Biochemist: Our target is rice germin-like protein 1-2: DSPPLQDICVADLRAATAVDGFPCKPTASVVSDDFFCDAIVQAPSTSNPFGVNSTRATVSAFPGLNTLGLSITRTDLAPGGLNPPHSHPRASELVLVLSGEVMVGFTTAANRLFSKVVREKELFVVPRGLQHFQLNVGAGNASFVAMFDSQSPGLVTPTFALFATQPAMPMEVLAKTFLMGEDEVGAIKSKFAGF

The starting design is a 75-residue minibinder: GQEEFLREAARISDDLVAAIRRGHDDAEEVRRIVERFARLLVDSAGDEDVDYEDFAYALGYLQVATMFLREAERQ

Co-folded model of the target and the binder:
């Protein structure tokens, strides 16, 4: 994100249009609570097939973040739970493990994997735009926070980016990409038809 | 169906986690895990009882397993 030209710009969440953040609400209306957020205090349920749940502290819940080039997400993982491979096109990510044992890994353009089991109070950095994941390799629940150097990091998940686009990726492109028959690729693609 | 898919996916993911905890340097073990996930996904692609979220779940683990396989083979 670009550096701001003012000390504060608390989001005007009612603005009809936003470009690279929100317009500022009137300065006279700014209060201390605009710079406070308790959205990530509670662990959400991980009782789902993926064993993962994330809580974001974004500008809608934390309007003081607007234009500051920061955001934070809390992610909770059941044993064996996975935050599947994804990337943040506009942000690097600093992972701080709050509890448990979390394997964090990313791959580079050279197809190198860099990974580590990260434990309570330990840190791991994921460079901007690289595909990465977090996997709970411990016996109990795990949790971590991800701190981003963008208020809007973006999220790209490869499976949805290939098989769930609108309009759909051409079948020929997918078949050649995966070196698979069109029947096999078509079966995979059809799983995402209701997406 | 879906229950069988999720149970098998969980079994394979447990084996992946165990391999990671052991250091993931046995390329043959990791390759077998990758093959099991791939077989599960191919067999389930036409199964209407397996919805896209469950399918994406298993794909995520396959992606992770292939990352570790590439690294294990590099050694």

How does it sit?

Structural biologist: All structures and binding effects here are computed, and none has been tested experimentally. Binder helix 3 supplies most of the interface. Its Tyr52 and Phe55 meet the target around Phe192, Tyr57 rests on target Pro49 and Phe50, and Val64, Met67 and Phe68 gather around target Phe133. Helix 1 reaches target Val137 and Glu101, while the backbone around the end of helix 2 hydrogen-bonds to target Lys191.

Biochemist: Would p.Arg11Ala/p.Glu48Pro/p.Ala56Gly/p.Tyr57Ile beat the starting design?

Structural biologist: Probably not; it is predicted to fall short. Ile57 keeps target Phe50 but loses Pro49, and binder Glu71 loses its salt bridge to target Arg112. The other substituted positions hardly engage the target. Glycine may destabilize helix 3, but no single substitution can be blamed.

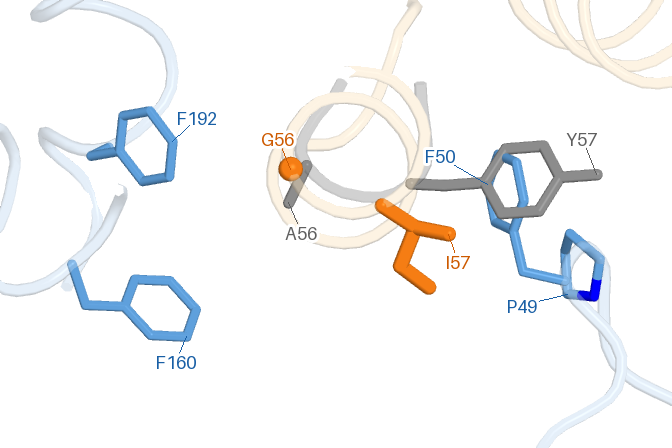
Substitutions p.Tyr57Ile/p.Ala56Gly, with old side chains gray, new ones orange, and target Pro49, Phe50, Phe160 and Phe192 blue. Each close-up shows one of several predicted models, with close polar atoms joined by dashes; a bond that most other predictions lack is treated as absent in the text.

Biochemist: Does p.Tyr57Met favor or disfavor binding?

Structural biologist: It slightly favors predicted binding and is carried forward. Met57 stays on target Phe50 and trades Pro49 for Pro84. A flexible nonpolar chain may fit between those rings better than tyrosine.

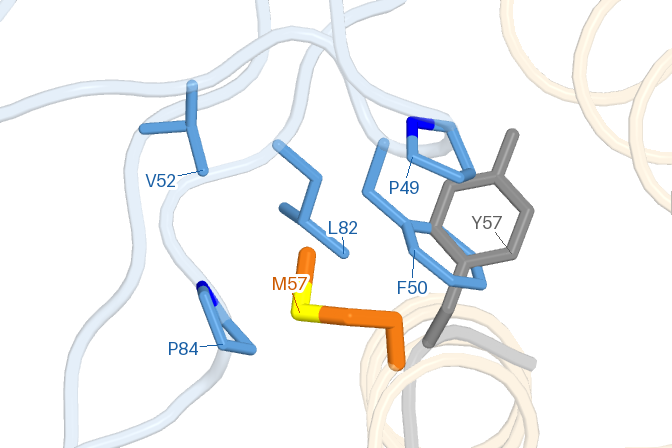
Substitution p.Tyr57Met among target Pro49, Phe50, Val52, Leu82 and Pro84.

Biochemist: Is p.Met67Phe better, worse or a tie?

Structural biologist: A predicted tie, so methionine stays. Both side chains reach from helix 3 to target Pro85, Thr107, Leu113, Gln131 and Phe133, suggesting that a ring adds little here.

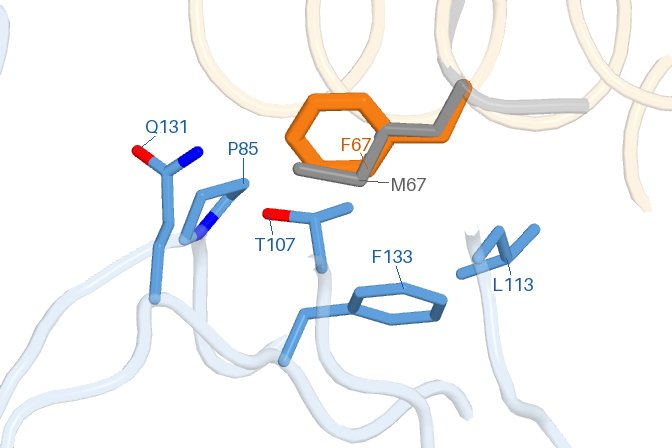
Substitution p.Met67Phe beside target Pro85, Thr107, Leu113, Gln131 and Phe133.

Biochemist: How does p.Ile20Val rank against the best design so far?

Structural biologist: Level in the predictions, and it is not kept. In helix 1, isoleucine only grazes target Met103, Leu135 and Val137. Valine settles against Met103 and Val137, without evident benefit.

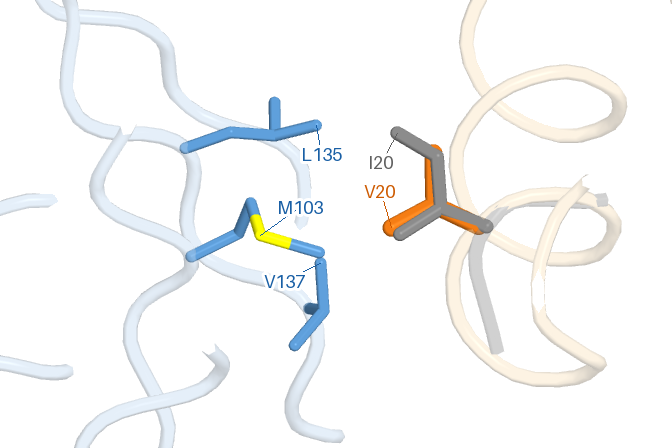
Substitution p.Ile20Val near target Met103, Leu135 and Val137.

Biochemist: Does p.Gln63Trp/p.Met67Leu/p.Phe68Met make the binder less sticky?

Structural biologist: Yes, it is predicted to be less sticky, and is dropped. Trp63 adds target Pro158, but Leu67 loses target Pro85 and Gln131, and Met68 leaves target Leu113 and Phe133. Either tryptophan's bulk or the thinner packing along helix 3 could be responsible.

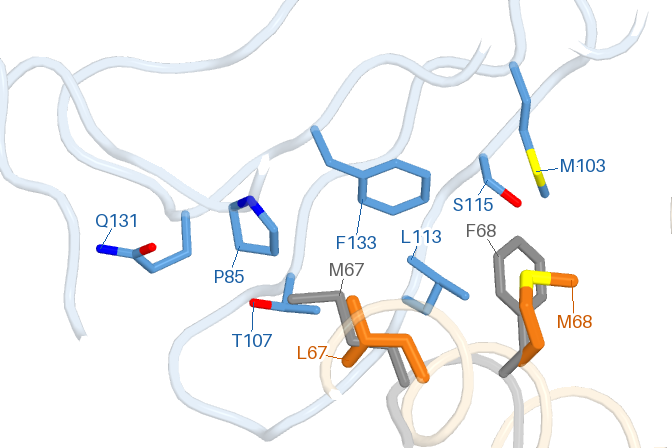
Substitutions p.Met67Leu/p.Phe68Met with target Pro85, Met103, Leu113, Gln131 and Phe133.

Biochemist: If p.Tyr52Arg were built, would it beat the best design so far?

Structural biologist: Most likely, by a slight predicted margin, so it is kept. Early in helix 3, arginine gives up target Phe160 and Phe192, retains Lys191 and Phe195, and hydrogen-bonds to the backbone of Ala193. Its long stem may preserve enough packing while its tip finds a polar partner.

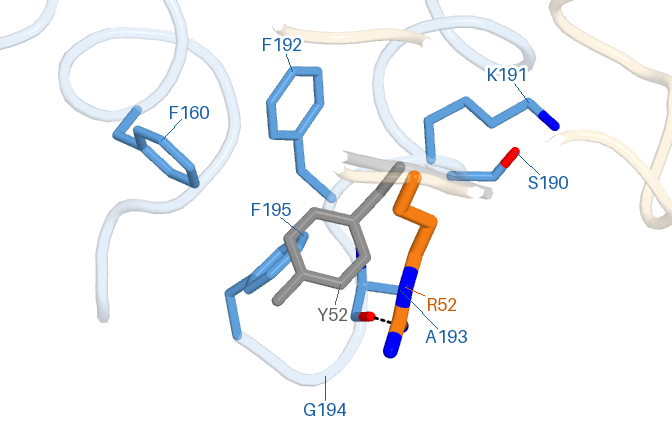
Substitution p.Tyr52Arg beside target Phe160, Lys191, Phe192, Ala193 and Phe195.

Biochemist: Does p.Tyr61Phe/p.Gln63Val/p.Phe68Leu help or hinder binding?

Structural biologist: It hinders modeled binding and is set aside. Tyr61 hydrogen-bonds to the target backbone at Phe50, Gly80 and Leu82. Phenylalanine, lacking the hydroxyl, simply lies against target Leu82 and Leu135. Val63 keeps target Pro85, and Leu68 retains only target Met103. The missing hydroxyl is a plausible cause, though it is not isolated.

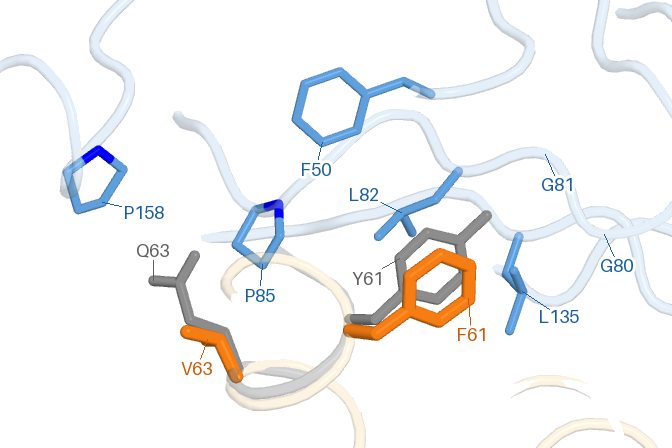
Substitutions p.Tyr61Phe/p.Gln63Val with target Phe50, Gly80, Leu82, Pro85 and Leu135.

Biochemist: Better, worse or a tie for p.Ile20Val, now with Arg52 in the binder?

Structural biologist: Another computed tie, so isoleucine stays. Valine turns a glancing contact with target Met103 into closer packing, apparently too small a change to matter.

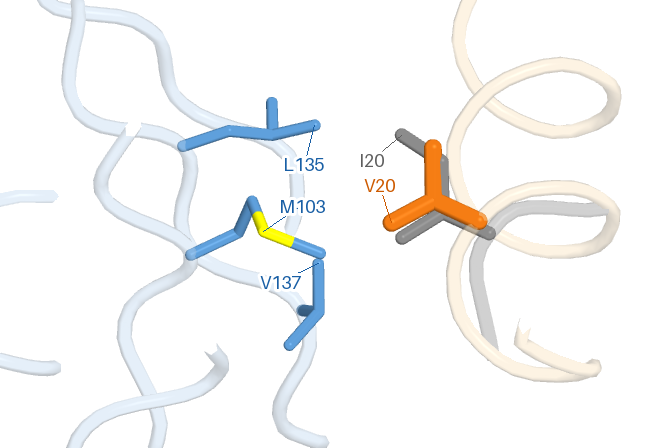
Substitution p.Ile20Val facing target Met103, Leu135 and Val137.

Biochemist: Where does p.Leu6Val/p.Glu48Pro/p.Gln63Glu/p.Phe68Leu rank?

Structural biologist: It is predicted level with the best design so far, which stands. Val6 loses target Pro49, Pro48 in the loop still skims target Lys191, Glu63 keeps target Pro85, and Leu68 holds only target Met103. New packing elsewhere, including binder His24 against that methionine, may offset the losses.

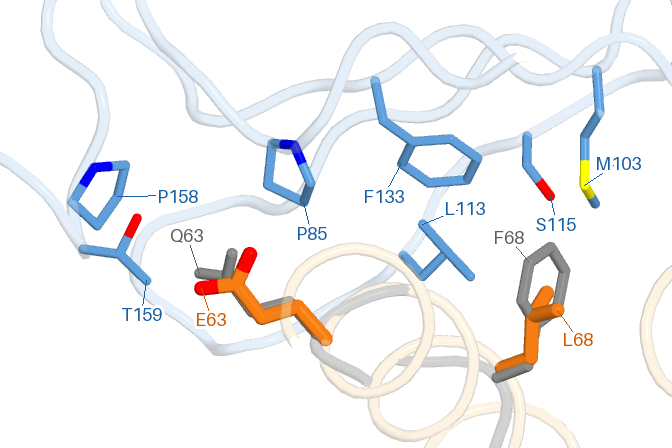
Substitutions p.Phe68Leu/p.Gln63Glu near target Pro85, Met103, Leu113 and Phe133.

Biochemist: Is the binder less sticky with p.Gln63Trp alone?

Structural biologist: Yes, far less by prediction, so glutamine stays. Tryptophan keeps target Pro85, adds Gln131, Pro158 and Thr159, and hydrogen-bonds to Gln131. Those gains do not explain the result. Binder Leu6, Val17 and Arg21 all lose packing, so the bulky ring may disturb the seating of helix 1.

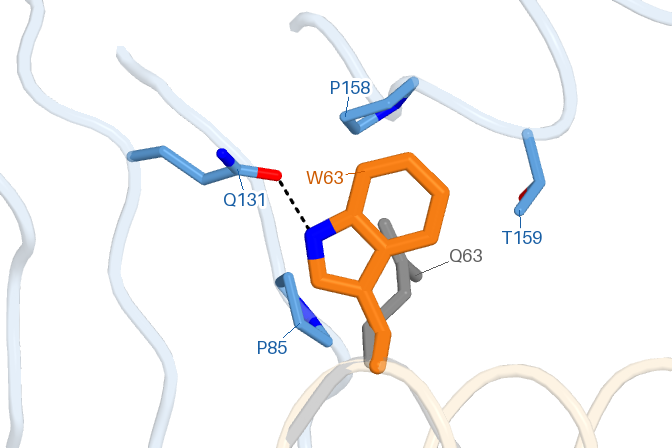
Substitution p.Gln63Trp among target Pro85, Gln131, Pro158 and Thr159.

Biochemist: Would p.Ala9Ser/p.Val17Phe/p.Arg21Phe/p.Arg74Asp beat the best design so far?

Structural biologist: Probably not; it is predicted to fall far short and is discarded. This mutant cannot be placed reliably, so its contacts are unknown. Beforehand, Ala9 brushes target Phe50, Val17 sits on target Leu135 and Val137, Arg21 forms a salt bridge with target Glu101, and Arg74 lies against target Arg112. The new rings might crowd helix 1 against the target.

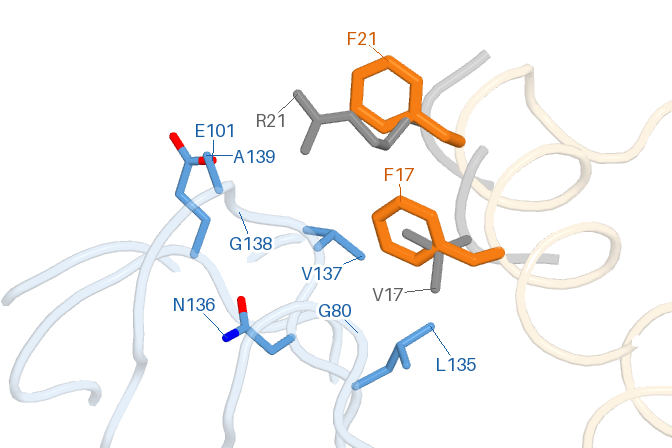
Substitutions p.Val17Phe/p.Arg21Phe with target Gly80, Glu101, Leu135 and Val137.

Biochemist: Is p.Ser44Tyr favorable or unfavorable for binding?

Structural biologist: Neither, in the model, so serine stays. Both residues, on helix 2, scarcely reach target Lys191, so the ring seems to have little to rest on.

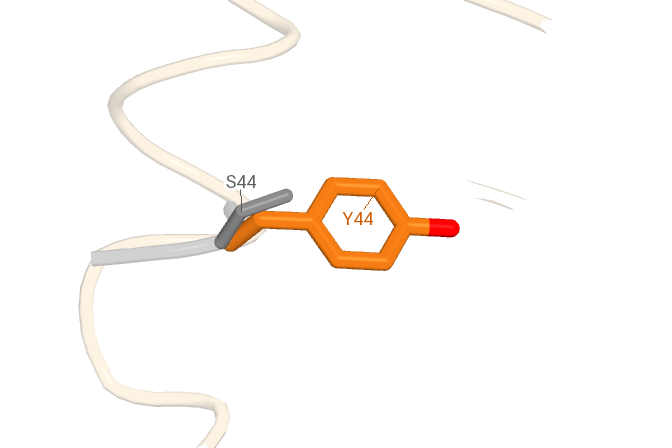
Substitution p.Ser44Tyr, with no target residue near enough to draw.

Biochemist: Would you call p.Ser13Arg/p.Ile20Val/p.Gln63His/p.Phe68Leu better, worse or a tie?

Structural biologist: Better by prediction, and it becomes the best design so far. Arg13 reaches target Gly80, where serine has no stable partner. Val20 meets target Met103 and Val137, His63 keeps target Pro85, and Leu68 retains only target Met103. Since p.Ile20Val alone ties, the gain probably involves the others or their combination.

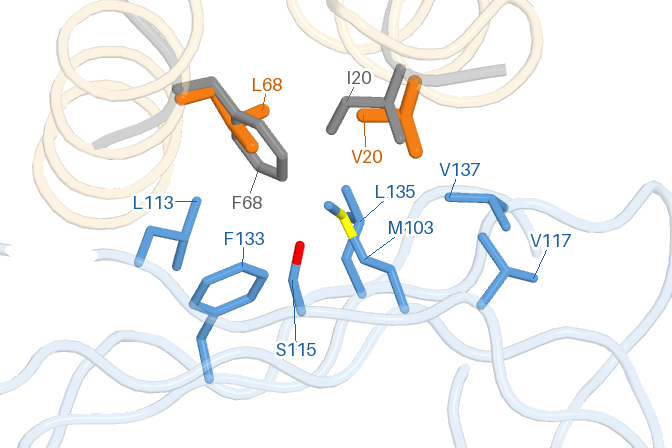
Substitutions p.Phe68Leu/p.Ile20Val beside target Met103, Leu113, Phe133 and Val137.

Biochemist: How should p.Asp47Gln/p.Tyr61Ile/p.Met67Thr/p.Glu71Ile be ranked?

Structural biologist: Far below the best design so far in the predictions, so it is dropped. No trustworthy arrangement emerges. The mutant replaces Tyr61, which hydrogen-bonds to the target backbone, Met67 on target Thr107 and Phe133, Glu71 on target Leu113, and Asp47, whose backbone bonds to target Lys191. Shorter, beta-branched residues may cost helix 3 both reach and stability.

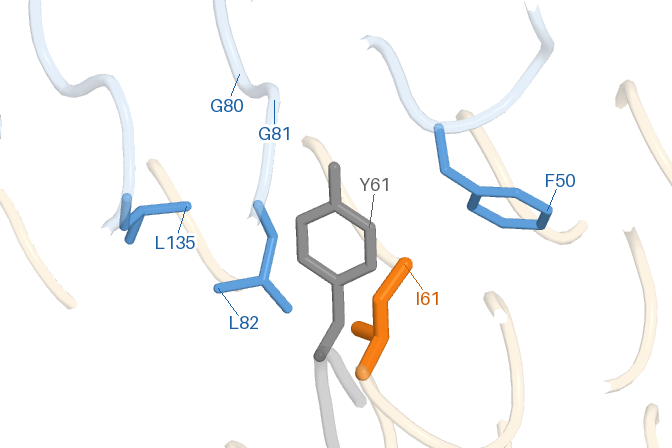
Substitution p.Tyr61Ile near target Phe50, Gly80, Gly81, Leu82 and Leu135.

Biochemist: Does p.Val17Leu/p.Ala45Asp/p.Val50Tyr leave the binder less sticky?

Structural biologist: Yes, it is expected to be much less sticky, and is not kept. Leu17 adds target Gly80, but Asp45 loses alanine's fit against target Ala187 and Ile188. Tyr50 leans on target Lys191, while binder positions 47 and 50 lose their backbone hydrogen bonds to it. A charge facing nonpolar residues and a disturbed loop are both plausible causes.

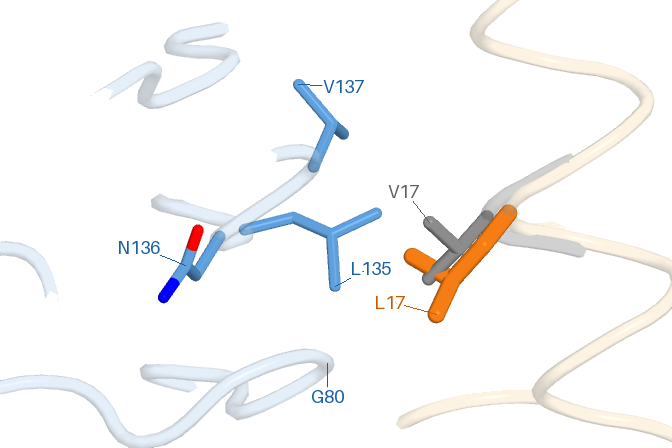
Substitution p.Val17Leu beside target Gly80, Leu135, Asn136 and Val137.

Biochemist: Would p.His24Asn outdo the best design so far?

Structural biologist: Probably not; they are predicted to be even, so histidine stays. From the loop after helix 1, it only brushes target Met103 and Ser115. Asparagine makes no lasting contact, but there seems little to lose.

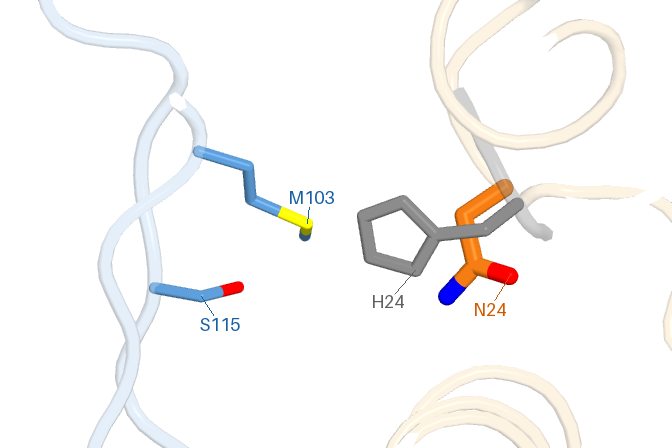
Substitution p.His24Asn near target Met103 and Ser115.

Biochemist: Does p.His24Tyr favor or disfavor binding?

Structural biologist: It slightly favors computed binding and is carried forward. Tyrosine lies against target Met103 and hydrogen-bonds to Ser115, while binder Glu71 regains its salt bridge to target Arg112. The longer side chain apparently spans a gap that histidine and asparagine cannot.

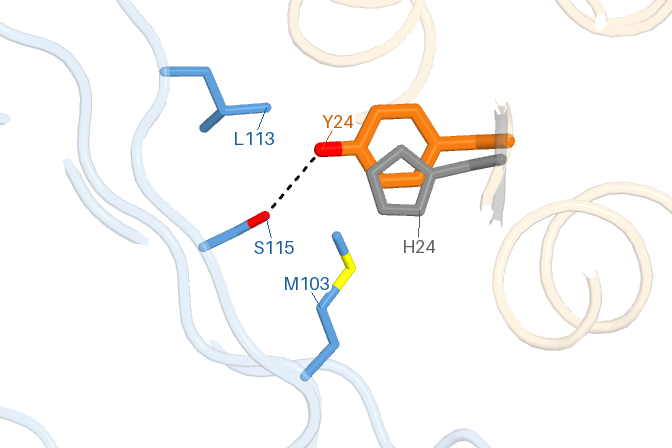
Substitution p.His24Tyr with target Met103, Leu113 and Ser115.

Biochemist: Is p.Leu6Val/p.Ala10Gln/p.Val30Leu better, worse or a tie?

Structural biologist: Slightly better in the model, and it is kept. None of the replaced residues touches the target consistently at this stage. Val6 now meets target Pro49, and Gln10 hydrogen-bonds to that proline's backbone, while Leu30 in helix 2 stays out of the interface. Helix 1 may be better anchored, though the contributions cannot be separated.

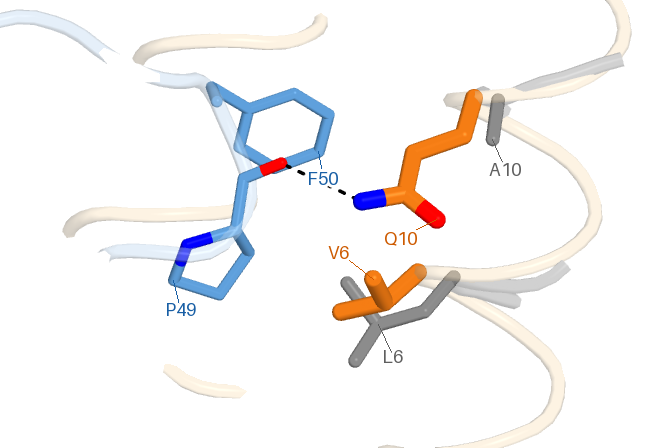
Substitutions p.Leu6Val/p.Ala10Gln beside target Pro49 and Phe50.

Biochemist: Where does p.Tyr24Gly/p.Asp49Glu/p.Ala56Gly/p.His63Asn rank against the best design so far?

Structural biologist: Slightly below by prediction, so it is set aside. Gly24 loses target Met103 and Ser115, Gly56 loses its packing against target Phe160 and Phe192, and Asn63 keeps target Pro85 but not Pro158. Binder position 49 has no regular partner either way. Small packing losses probably add up.

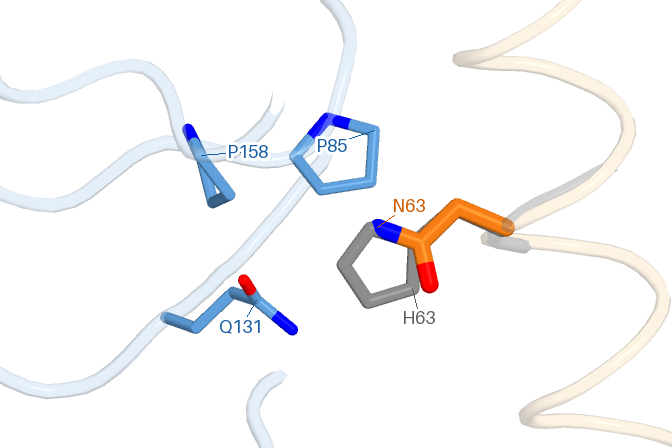
Substitution p.His63Asn near target Pro85, Gln131 and Pro158.

Biochemist: Which design is best overall?

Structural biologist: The one carrying p.Leu6Val/p.Ala10Gln/p.Ser13Arg/p.Ile20Val/p.His24Tyr/p.Val30Leu/p.Tyr52Arg/p.Tyr57Met/p.Gln63His/p.Phe68Leu. Its interface is confidently modeled, and it is predicted to bind far better than the start.

Its sequence is: GQEEFVREAQRIRDDLVAAVRRGYDDAEELRRIVERFARLLVDSAGDEDVDREDFAMALGYLHVATMLLREAERQ

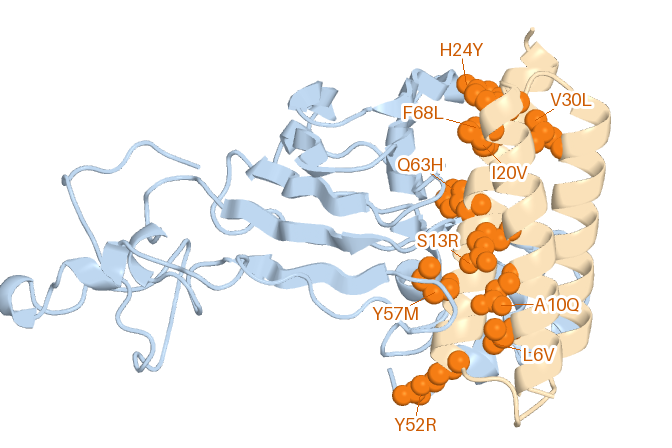
The final complex, with the target pale blue, the binder pale orange, and side chains that differ from the start as orange spheres.

Biochemist: What does this target want from a binder?

Structural biologist: The predictions favor a largely nonpolar face on helix 3. Phe55, Ala56 and Leu59 cover target Phe192, flexible Met57 fits between target Phe50 and Pro84, and Val64 and Met67 cover target Pro85 and Phe133, with phenylalanine equally acceptable at 67. Tyr61 combines packing with hydrogen bonds to the target backbone. On helix 1, modest aliphatic residues at 17 and 20 meet target Val137, and Arg21 pairs with target Glu101.

Around this core, they favor side chains long enough to make a hydrogen bond: Arg52 and Tyr24, each slightly helpful alone, and perhaps Gln10.

They most clearly disfavor tryptophan at binder position 63, despite its extra contacts; glutamine or histidine is safer. Less certainly, because the evidence comes from combined substitutions, they argue against removing the Tyr61 hydroxyl, putting aromatic rings at 17 and 21, using glycine at 56, or placing a charge at 45 and disturbing the loop that holds target Lys191.